The surface this antibody covers spans short strands, a loop and the neighbouring helices of a polymerase beta nucleotidyltransferase domain-containing protein from an unclassified Nitratiruptor. The sequence shown may be just one domain of it.

Target: MFDKSTIVEKLKSYFSTKQEIKFAYLFGSVASDKAFSLSDIDIAVMCSKKCNVMELMAQLSYLLKFDEVEVVDLSQTHNLRLIKEIIQKGIVLKDSPTREEWELQKYHQALDFINHTKVIYGY

Starting antibody Fv: VH: EVQLVQSGAEVKKPGESLKISCRGSGYSFTNSRIGWVRQMPGKGLEWMGIIFMGYSDARYSPSFQGQVTISADKSINTAYLQWSSLKASDTAMYYCARLNSDFPILAGGLEYWGQGTLVTVSS VL: DIQMTQSPSSLSASVGDRVTITCRASQSVPMGLNWYQQKPGKTPKLLIYAISNLQSGVPSRFSGSGSGTDFTLTISSLQPEDFATYYCQQLLLSGGLSFGQGTKVEIK

Co-folded model of the target and the binder:
């Protein structure tokens, strides 16, 4: 496995050429500097249409010379605890003008789900 | 090293057009958000707007919507602030700054600032 | 837009004093609240990001705290180089990325 800084730079370069991907994150143990040789490389993506997850996994495994690459399609997942982890602790690999609004919406949804209470702030 | 270098001071008359620039170096530009901040003589900092460099997509503060144009030339990593018809009230210092977008909404900031461009508009 | 109101607008203090500056948001702001320092004739400098994290190279006498709508910048022992104007900023693009009006810290 490449070191974290090399992984991040390779991933940013890769995603910069992908017009179909709105935004993307590195998350999990590599993003938090807790990775070891058996750790996965965890990547989350939001595509303008449904992501081709299998193609992305194959291309990213080749790019990173590493077989244990996991890809999450953010448009298809309902795992609010995972989404909260991504938006609190992730590293942005590709930015988009729509990213902040999506993050705020999901942050509010995740807090409401976890706390069983109303969204704390009202905008 | 990350640097933002702005174009030089301008002395203009009311009604003239002006385009000032902010050129970045020492970082990846595809995820960059460049903001413009006005400071009128003896006054505080005012947010004008932001451009998503990878998209050439500008967003404006309501106070500045329709008053200025923010644009970019990503081939030379340069953002622009432009007036079609200057007013005496446009006399101010104008800063560009890079909004850190490597992290989700919770960890950003205007980490790097240009040196400022003084614009003086007088008859 | 989210309005940011700083208090006080100015203050006079002596070297060694503890200085407290407050910033109040018109709406709740999640974690995206920064503090900047600007000395006369100089470019603004980021001091504190995400409410309480010191930017690299910033002395430990600076600290930030707060939540919701109420935030505080504290200088535990004011130094001669700390005489400046301080700005808070909220970082929600949908909230206008707005700055507070500033707090000028002057020598007594």
């Amino acid at each position: 496995m490449f070191d974290k800084s090399t992984i991040v730079e390779k991933l940013k370069s890769y995603f910069s050429t992908k017009q179909e991907i709105k935004f993307a994150y590195l998350f999990g143990s590599v993003a938090s500097d807790k990775a070891f040789s058996l750790s996965d490389i965890d990547i989350a993506v939001m595509c303008s249409k449904k992501c081709n997850v299998m193609e992305l996994m194959a291309q990213l495994s080749y790019l990173l010379k590493f077989d244990e690459v996991e890809v999450v399609d953010l448009s298809q997942t309902h795992n609010l605890r995972l989404i909260k982890e991504i938006i609190q602790k992730g590293i942005v690999l590709k930015d988009s003008p729509t990213r902040e609004e999506w993050e705020l919406q999901k942050y509010h949804q995740a807090l409401d789900f976890i706390n069983h209470t109303k969204v704390i702030y009202g905008y | 090293e990350v640097q933002l270098v702005q174009s030089g001071a301008e002395v203009k008359k009311p009604g003239e057009s002006l385009k000032i620039s902010c050129r970045g170096s020492g970082y990846s530009f595809t995820n960059s958000r460049i903001g413009w901040v006005r400071q009128m003589p003896g006054k505080g900092l005012e947010w004008m707007g932001i451009i998503f460099m990878g998209y050439s997509d500008a967003r404006y503060s309501p106070s500045f919507q329709g008053q200025v144009t923010i644009s970019a030339d990503k081939s030379i990593n340069t953002a622009y602030l432009q007036w079609s018809s200057l007013k005496a009230s446009d006399t101010a210092m104008y800063y560009c700054a890079r909004l850190n977008s490597d992290f989700p909404i919770l960890a950003g900031g205007l980490e790097y600032w240009g040196q400022g461009t003084l614009v003086t508009v007088s008859s | 837009d989210i309005q940011m109101t700083q208090s006080p607008s100015s203050l006079s203090a002596s070297v060694g004093d503890r200085v407290t500056i407050t910033c109040r948001a018109s709406q709740s702001v999640p974690m995206g609240l920064n503090w900047y320092q600007q000395k006369p004739g100089k470019t603004p400098k980021l001091l504190i990001y995400a409410i309480s994290n010191l930017q690299s190279g910033v002395p430990s006498r600076f600290s930030g705290s707060g939540s919701g709508t109420d935030f505080t910048l504290t200088i535990s022992s004011l130094q001669p180089e700390d005489f400046a104007t301080y700005y808070c900023q909220q970082l929600l693009l949908s909230g206008g990325l707005s700055f507070g009006q500033g707090t000028k810290v002057e020598i007594k």

All structures and outcomes here are computed, and real binding may differ. H: and L: mark the antibody's heavy and light chains, each numbered sequentially, while target residues have no prefix. Each variant is compared with the parent, the best design so far.

Initially, CDR-H3 lies against the target's Y25, I87, G90 and V92 and the helix carrying L104. CDR-H1 and CDR-H2 meet the loop from D95 to P97, and the light chain reaches Y121 and Y123.

The first variant combines P to M at position L:30 with L to E at position L:92, and ranks about level with the parent. The pose shifts. L:30 trades Y121 for K84 and Y107, while the glutamate gives up leucine's contacts with L104 and Y123. Gains elsewhere, including a salt bridge from H:R59 to E100, may offset the losses. Neither edit is kept.

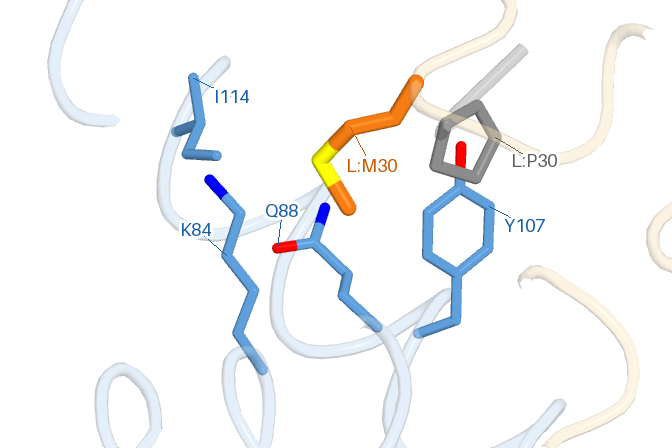
P to M at L:30 near K84, Q88 and Y107, with the old binder laid onto the new pose; old side chains are gray, new ones orange and target residues blue. Here and below, any dashes link polar atoms that lie close in one sampled model; a bond that most other predictions lack is treated as absent in the text.

With P to K at position H:104, predicted affinity decreases sharply. This CDR-H3 proline nestles among Y25, I87, G90 and V92, whereas the lysine variant cannot be placed reliably. A long, charged side chain probably suits this largely nonpolar site poorly.

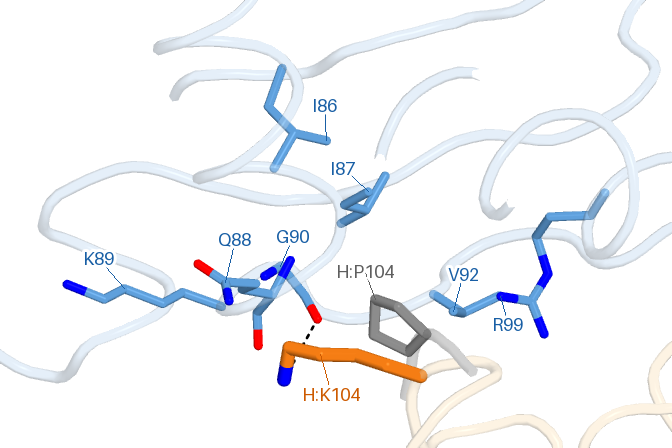
P to K at H:104, with I87, G90 and V92.

P to D at position H:104 is strongly disfavored by the calculation. Again, no dependable pose emerges. Since both charges fare badly, the likely cost is losing proline's compact ring and its restraint on the loop.

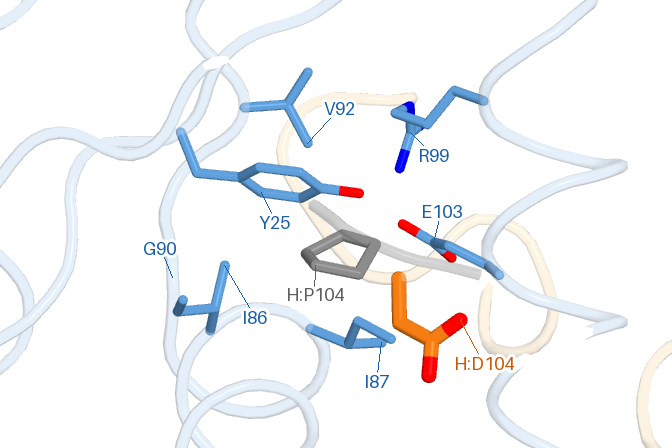
P to D at H:104, with Y25, I87, G90 and V92.

L to H at position L:92 leaves the ranking essentially unchanged. The CDR-L3 histidine makes no lasting contact where leucine touched L104 and Y123. As the pose shifts, L:M31 finds Q88 and H:R59 finds E101. The leucine appears dispensable, but the parent stays.

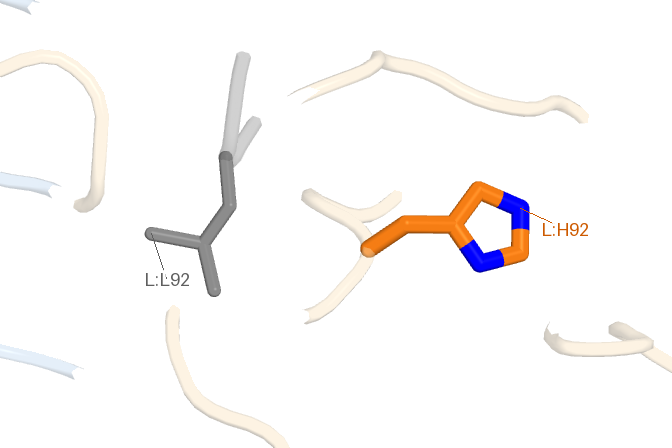
L to H at L:92, with the old binder laid onto the new pose and no target residue near enough to draw.

A to R at position H:107 comes out ahead in the prediction. Alanine had no stable partner, while arginine reaches from CDR-H3 to hydrogen-bond with the backbone of G90. That bond may help, even as the light chain lets go of Y121 and Y123. This variant becomes the parent.

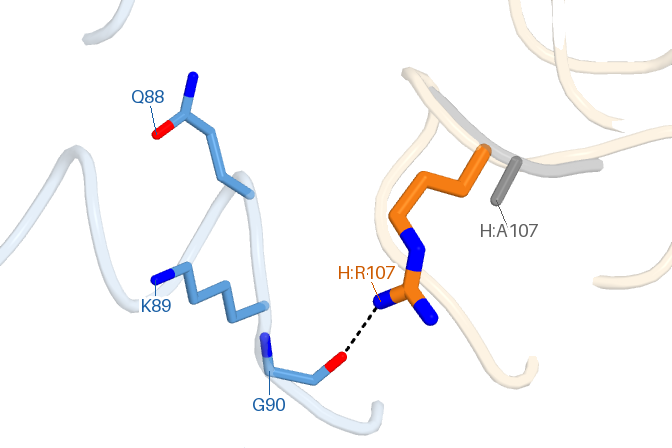
A to R at H:107, with Q88, K89 and G90.

Pairing T to P at position H:30 with Y to N at position H:55 ranks worse. Proline only grazes S16, where threonine rested. Asparagine barely reaches P97, losing tyrosine's cover of S96 and its hydrogen bond to the D95 backbone. Either edit could be responsible, and both are dropped.

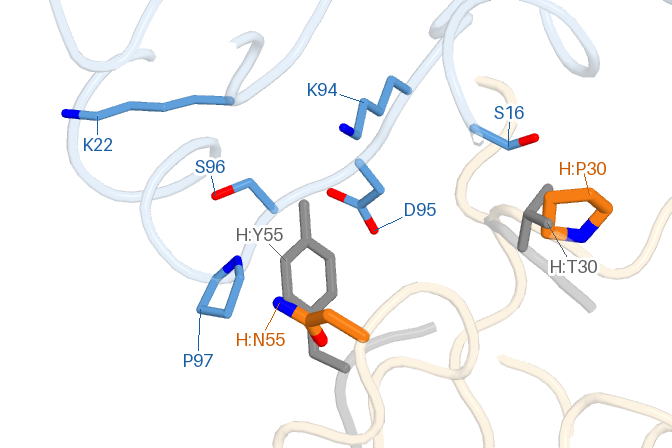
T to P at H:30 and Y to N at H:55, with S16, D95, S96 and P97.

Predicted affinity increases with I to F at position H:105. Isoleucine lay against E100, E103 and L104. Phenylalanine keeps the latter two, reaches I87 and adds a backbone hydrogen bond with R99, so the larger ring plausibly fills the space between the helices better. H:S101 now bonds to D95 and H:R107 to the backbone of I87 and Q88, though H:N31 loses its bonds. The edit is carried forward.

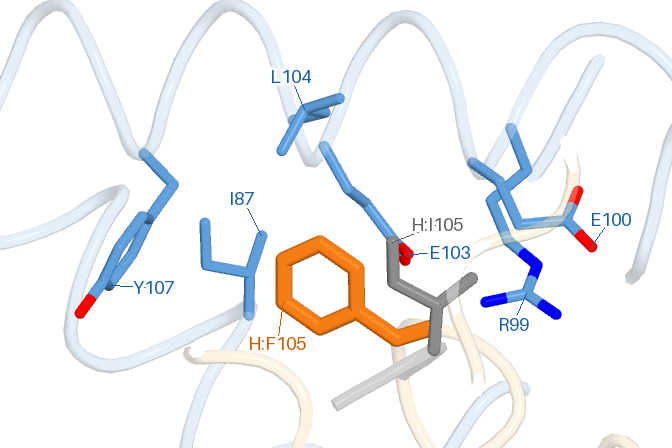
I to F at H:105, with I87, R99, E103 and L104.

F to P at position H:52, together with L to F at position H:106, falls far behind in the prediction. Proline abandons the contact with S96 and P97, while the new phenylalanine touches E100 just as leucine did. The salt bridge from H:R33 to E100 also disappears. The missing CDR-H2 ring is a plausible cause, but this pair cannot isolate it.

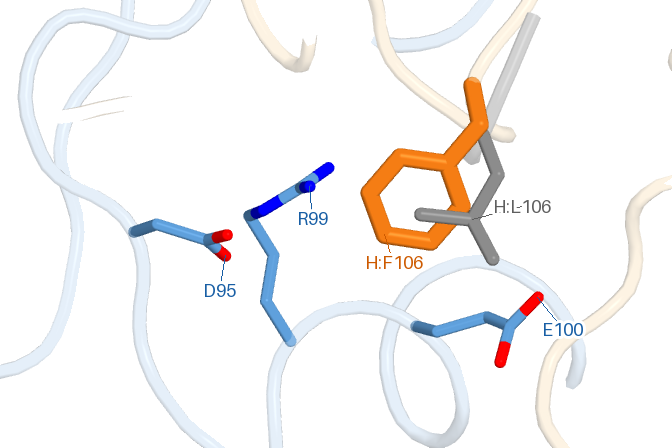
L to F at H:106, with D95, R99 and E100.

M to F at position L:31 makes no clear difference to the score. Methionine only brushed L104, and the CDR-L1 phenylalanine leans on Y107, but L:L92 loses L104. This looks like an even exchange, and the edit is not kept.

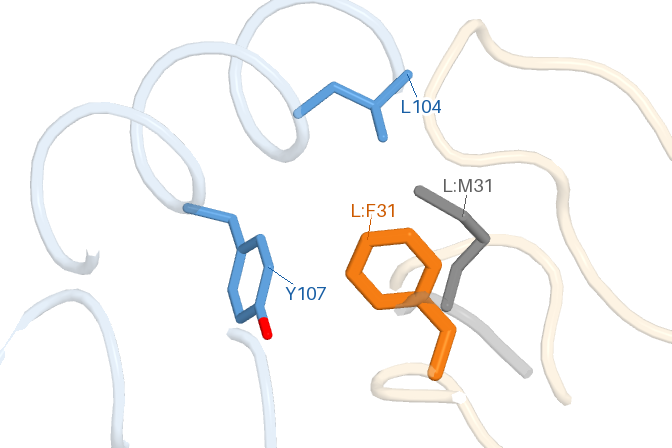
M to F at L:31, with L104 and Y107.

R to G at position H:107 ranks much like the parent. Glycine forfeits arginine's hydrogen bonds to the backbone of I87 and Q88, and the H:R33 bridge to E100 goes too. The contacts do not explain this tolerance. Arginine stays, although its earlier advantage over alanine cannot safely be credited to hydrogen bonding alone.

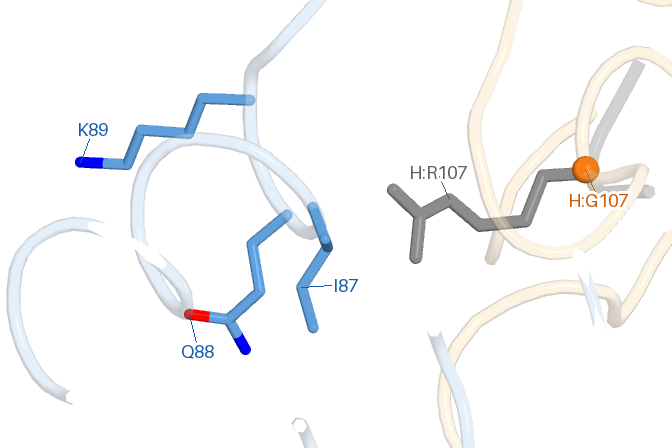
R to G at H:107, with I87, Q88 and K89.

The calculation is indifferent to D to T at position H:57. Aspartate touches P97 from CDR-H2, and threonine has no consistent partner. That contact probably contributes little, and the parent is retained.

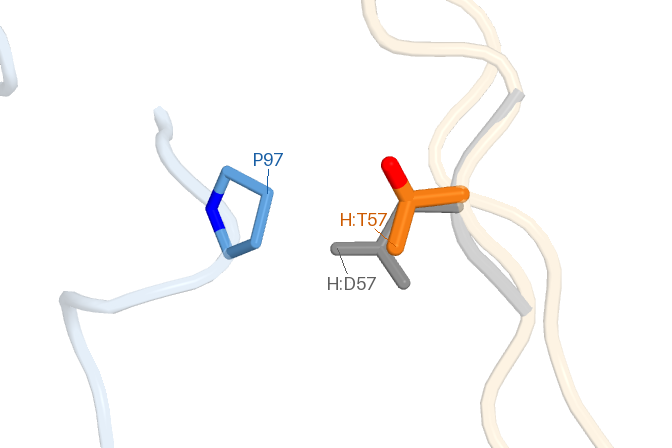
D to T at H:57, with P97.

Combining L to M at position H:106 with P to Y at position L:30 is superior by the score. Methionine preserves leucine's contact with E100. In CDR-L1, where proline now touched only Y107, tyrosine spreads across L104, Y107 and H108 and hydrogen-bonds to H108. This broader coverage of the helix is a plausible explanation, though neither edit is tested alone here. Both enter the parent.

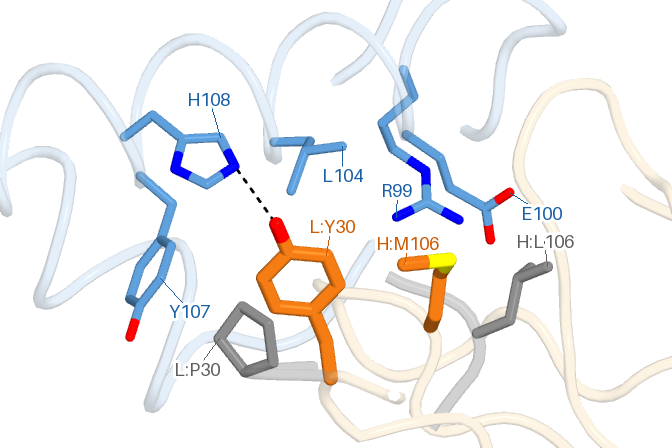
P to Y at L:30 and L to M at H:106, with E100, L104, Y107 and H108.

Y to D at position L:30 ranks far worse. Aspartate hydrogen-bonds to Q88 and Y107 but leaves L104 and H108, and H:F105 loses I87. New polar bonds seem a poor substitute for a broad ring on this helix face, so tyrosine stays.

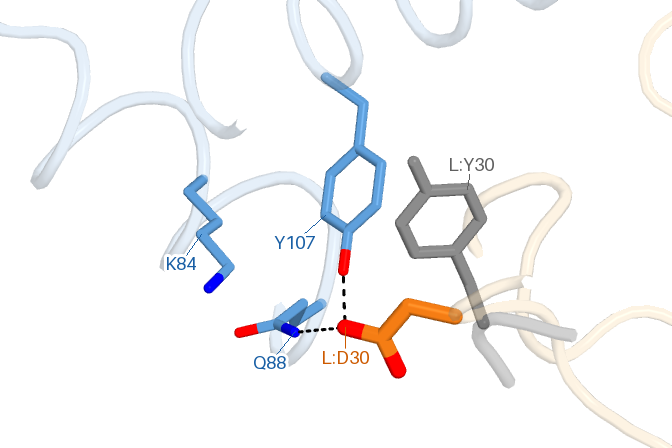
Y to D at L:30 near K84, Q88 and Y107, with the old binder laid onto the new pose.

After L to Y at position L:93, predicted affinity holds roughly steady. Tyrosine keeps leucine's contact with L104 and extends to E100 and E101. Touching these flexible, charged side chains apparently adds little, and the edit is left out.

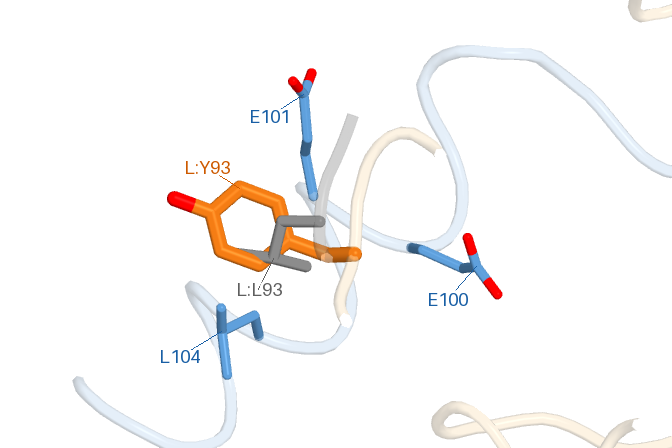
L to Y at L:93, with E100, E101 and L104.

F to G at position H:52 is disfavored by the calculation. With no side chain there, the contact with S96 and P97 vanishes, and both H:Y55 and H:S101 lose their hydrogen bonds to D95. This single edit supports a role for the ring, which can stack against proline and may steady its neighbours.

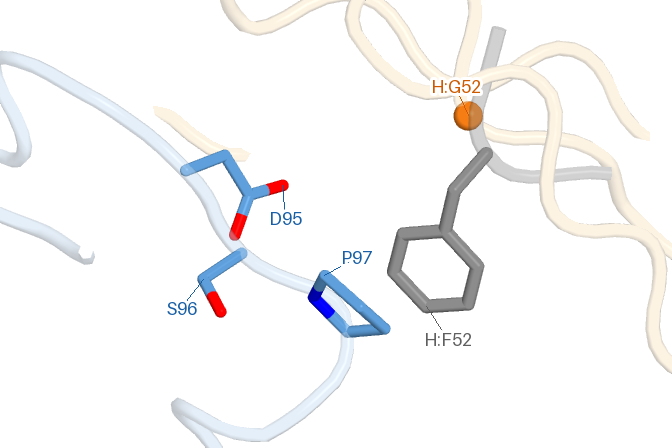
F to G at H:52, with D95, S96 and P97.

P to Q at position H:104 is greatly inferior by the score. Glutamine hydrogen-bonds to the backbone of I87, Q88 and G90, but gives up proline's contacts with Y25 and V92, and neighbouring CDR-H3 contacts break. Even an uncharged polar residue fares badly, suggesting that shape and rigidity matter more here than hydrogen bonds.

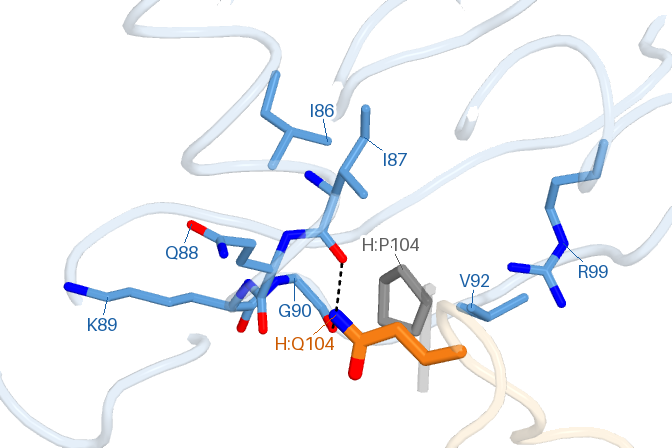
P to Q at H:104, with I87, Q88, G90 and V92.

Y to V at position H:55 comes out about even in the prediction. Valine scarcely reaches P97 and loses S96 and the bond to D95, while new contacts from H:T30, H:F52 and H:R59 may compensate. Those tyrosine contacts therefore seem replaceable, and their loss alone is unlikely to explain the earlier asparagine and proline pair. The parent stands.

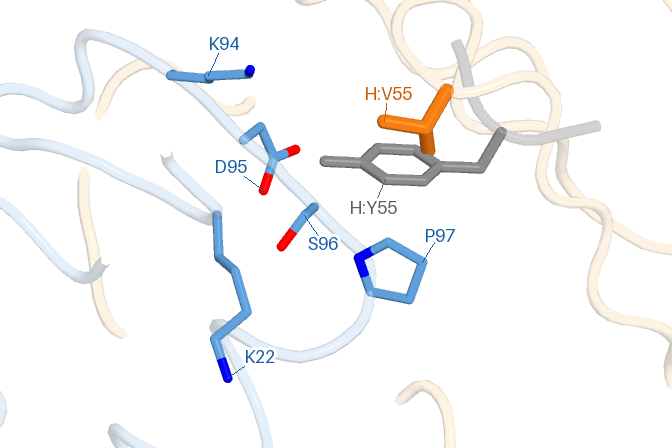
Y to V at H:55, with D95, S96 and P97.

The best design overall carries H:F105, H:M106, H:R107 and L:Y30. It ranks far better than the start, with a confidently predicted interface.

Final antibody Fv: VH: EVQLVQSGAEVKKPGESLKISCRGSGYSFTNSRIGWVRQMPGKGLEWMGIIFMGYSDARYSPSFQGQVTISADKSINTAYLQWSSLKASDTAMYYCARLNSDFPFMRGGLEYWGQGTLVTVSS VL: DIQMTQSPSSLSASVGDRVTITCRASQSVYMGLNWYQQKPGKTPKLLIYAISNLQSGVPSRFSGSGSGTDFTLTISSLQPEDFATYYCQQLLLSGGLSFGQGTKVEIK

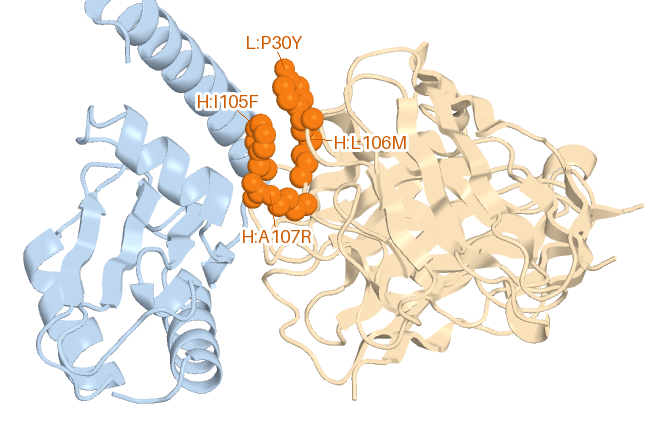
The final complex, with the target pale blue, the binder pale orange and side chains that differ from the start as orange spheres.

Against this target, the predictions favor rings laid over nonpolar surface: proline at H:104 among Y25, I87, G90 and V92, phenylalanine at H:105 between I87 and L104, phenylalanine at H:52 over S96 and P97, and tyrosine at L:30 along L104, Y107 and H108. Salt bridges from H:D102 to K12 and from H:R33 to D95 and E100 accompany this core, though neither binder residue is varied. Arginine is favored over alanine at H:107, yet glycine does about as well in a later parent. H:55, H:57, L:31, L:92 and L:93 tolerate the single edits tried. The predictions argue against charged or polar residues at H:104, aspartate at L:30 and removing the ring at H:52. Extra hydrogen bonds do not appear to repay the loss of a well-seated ring.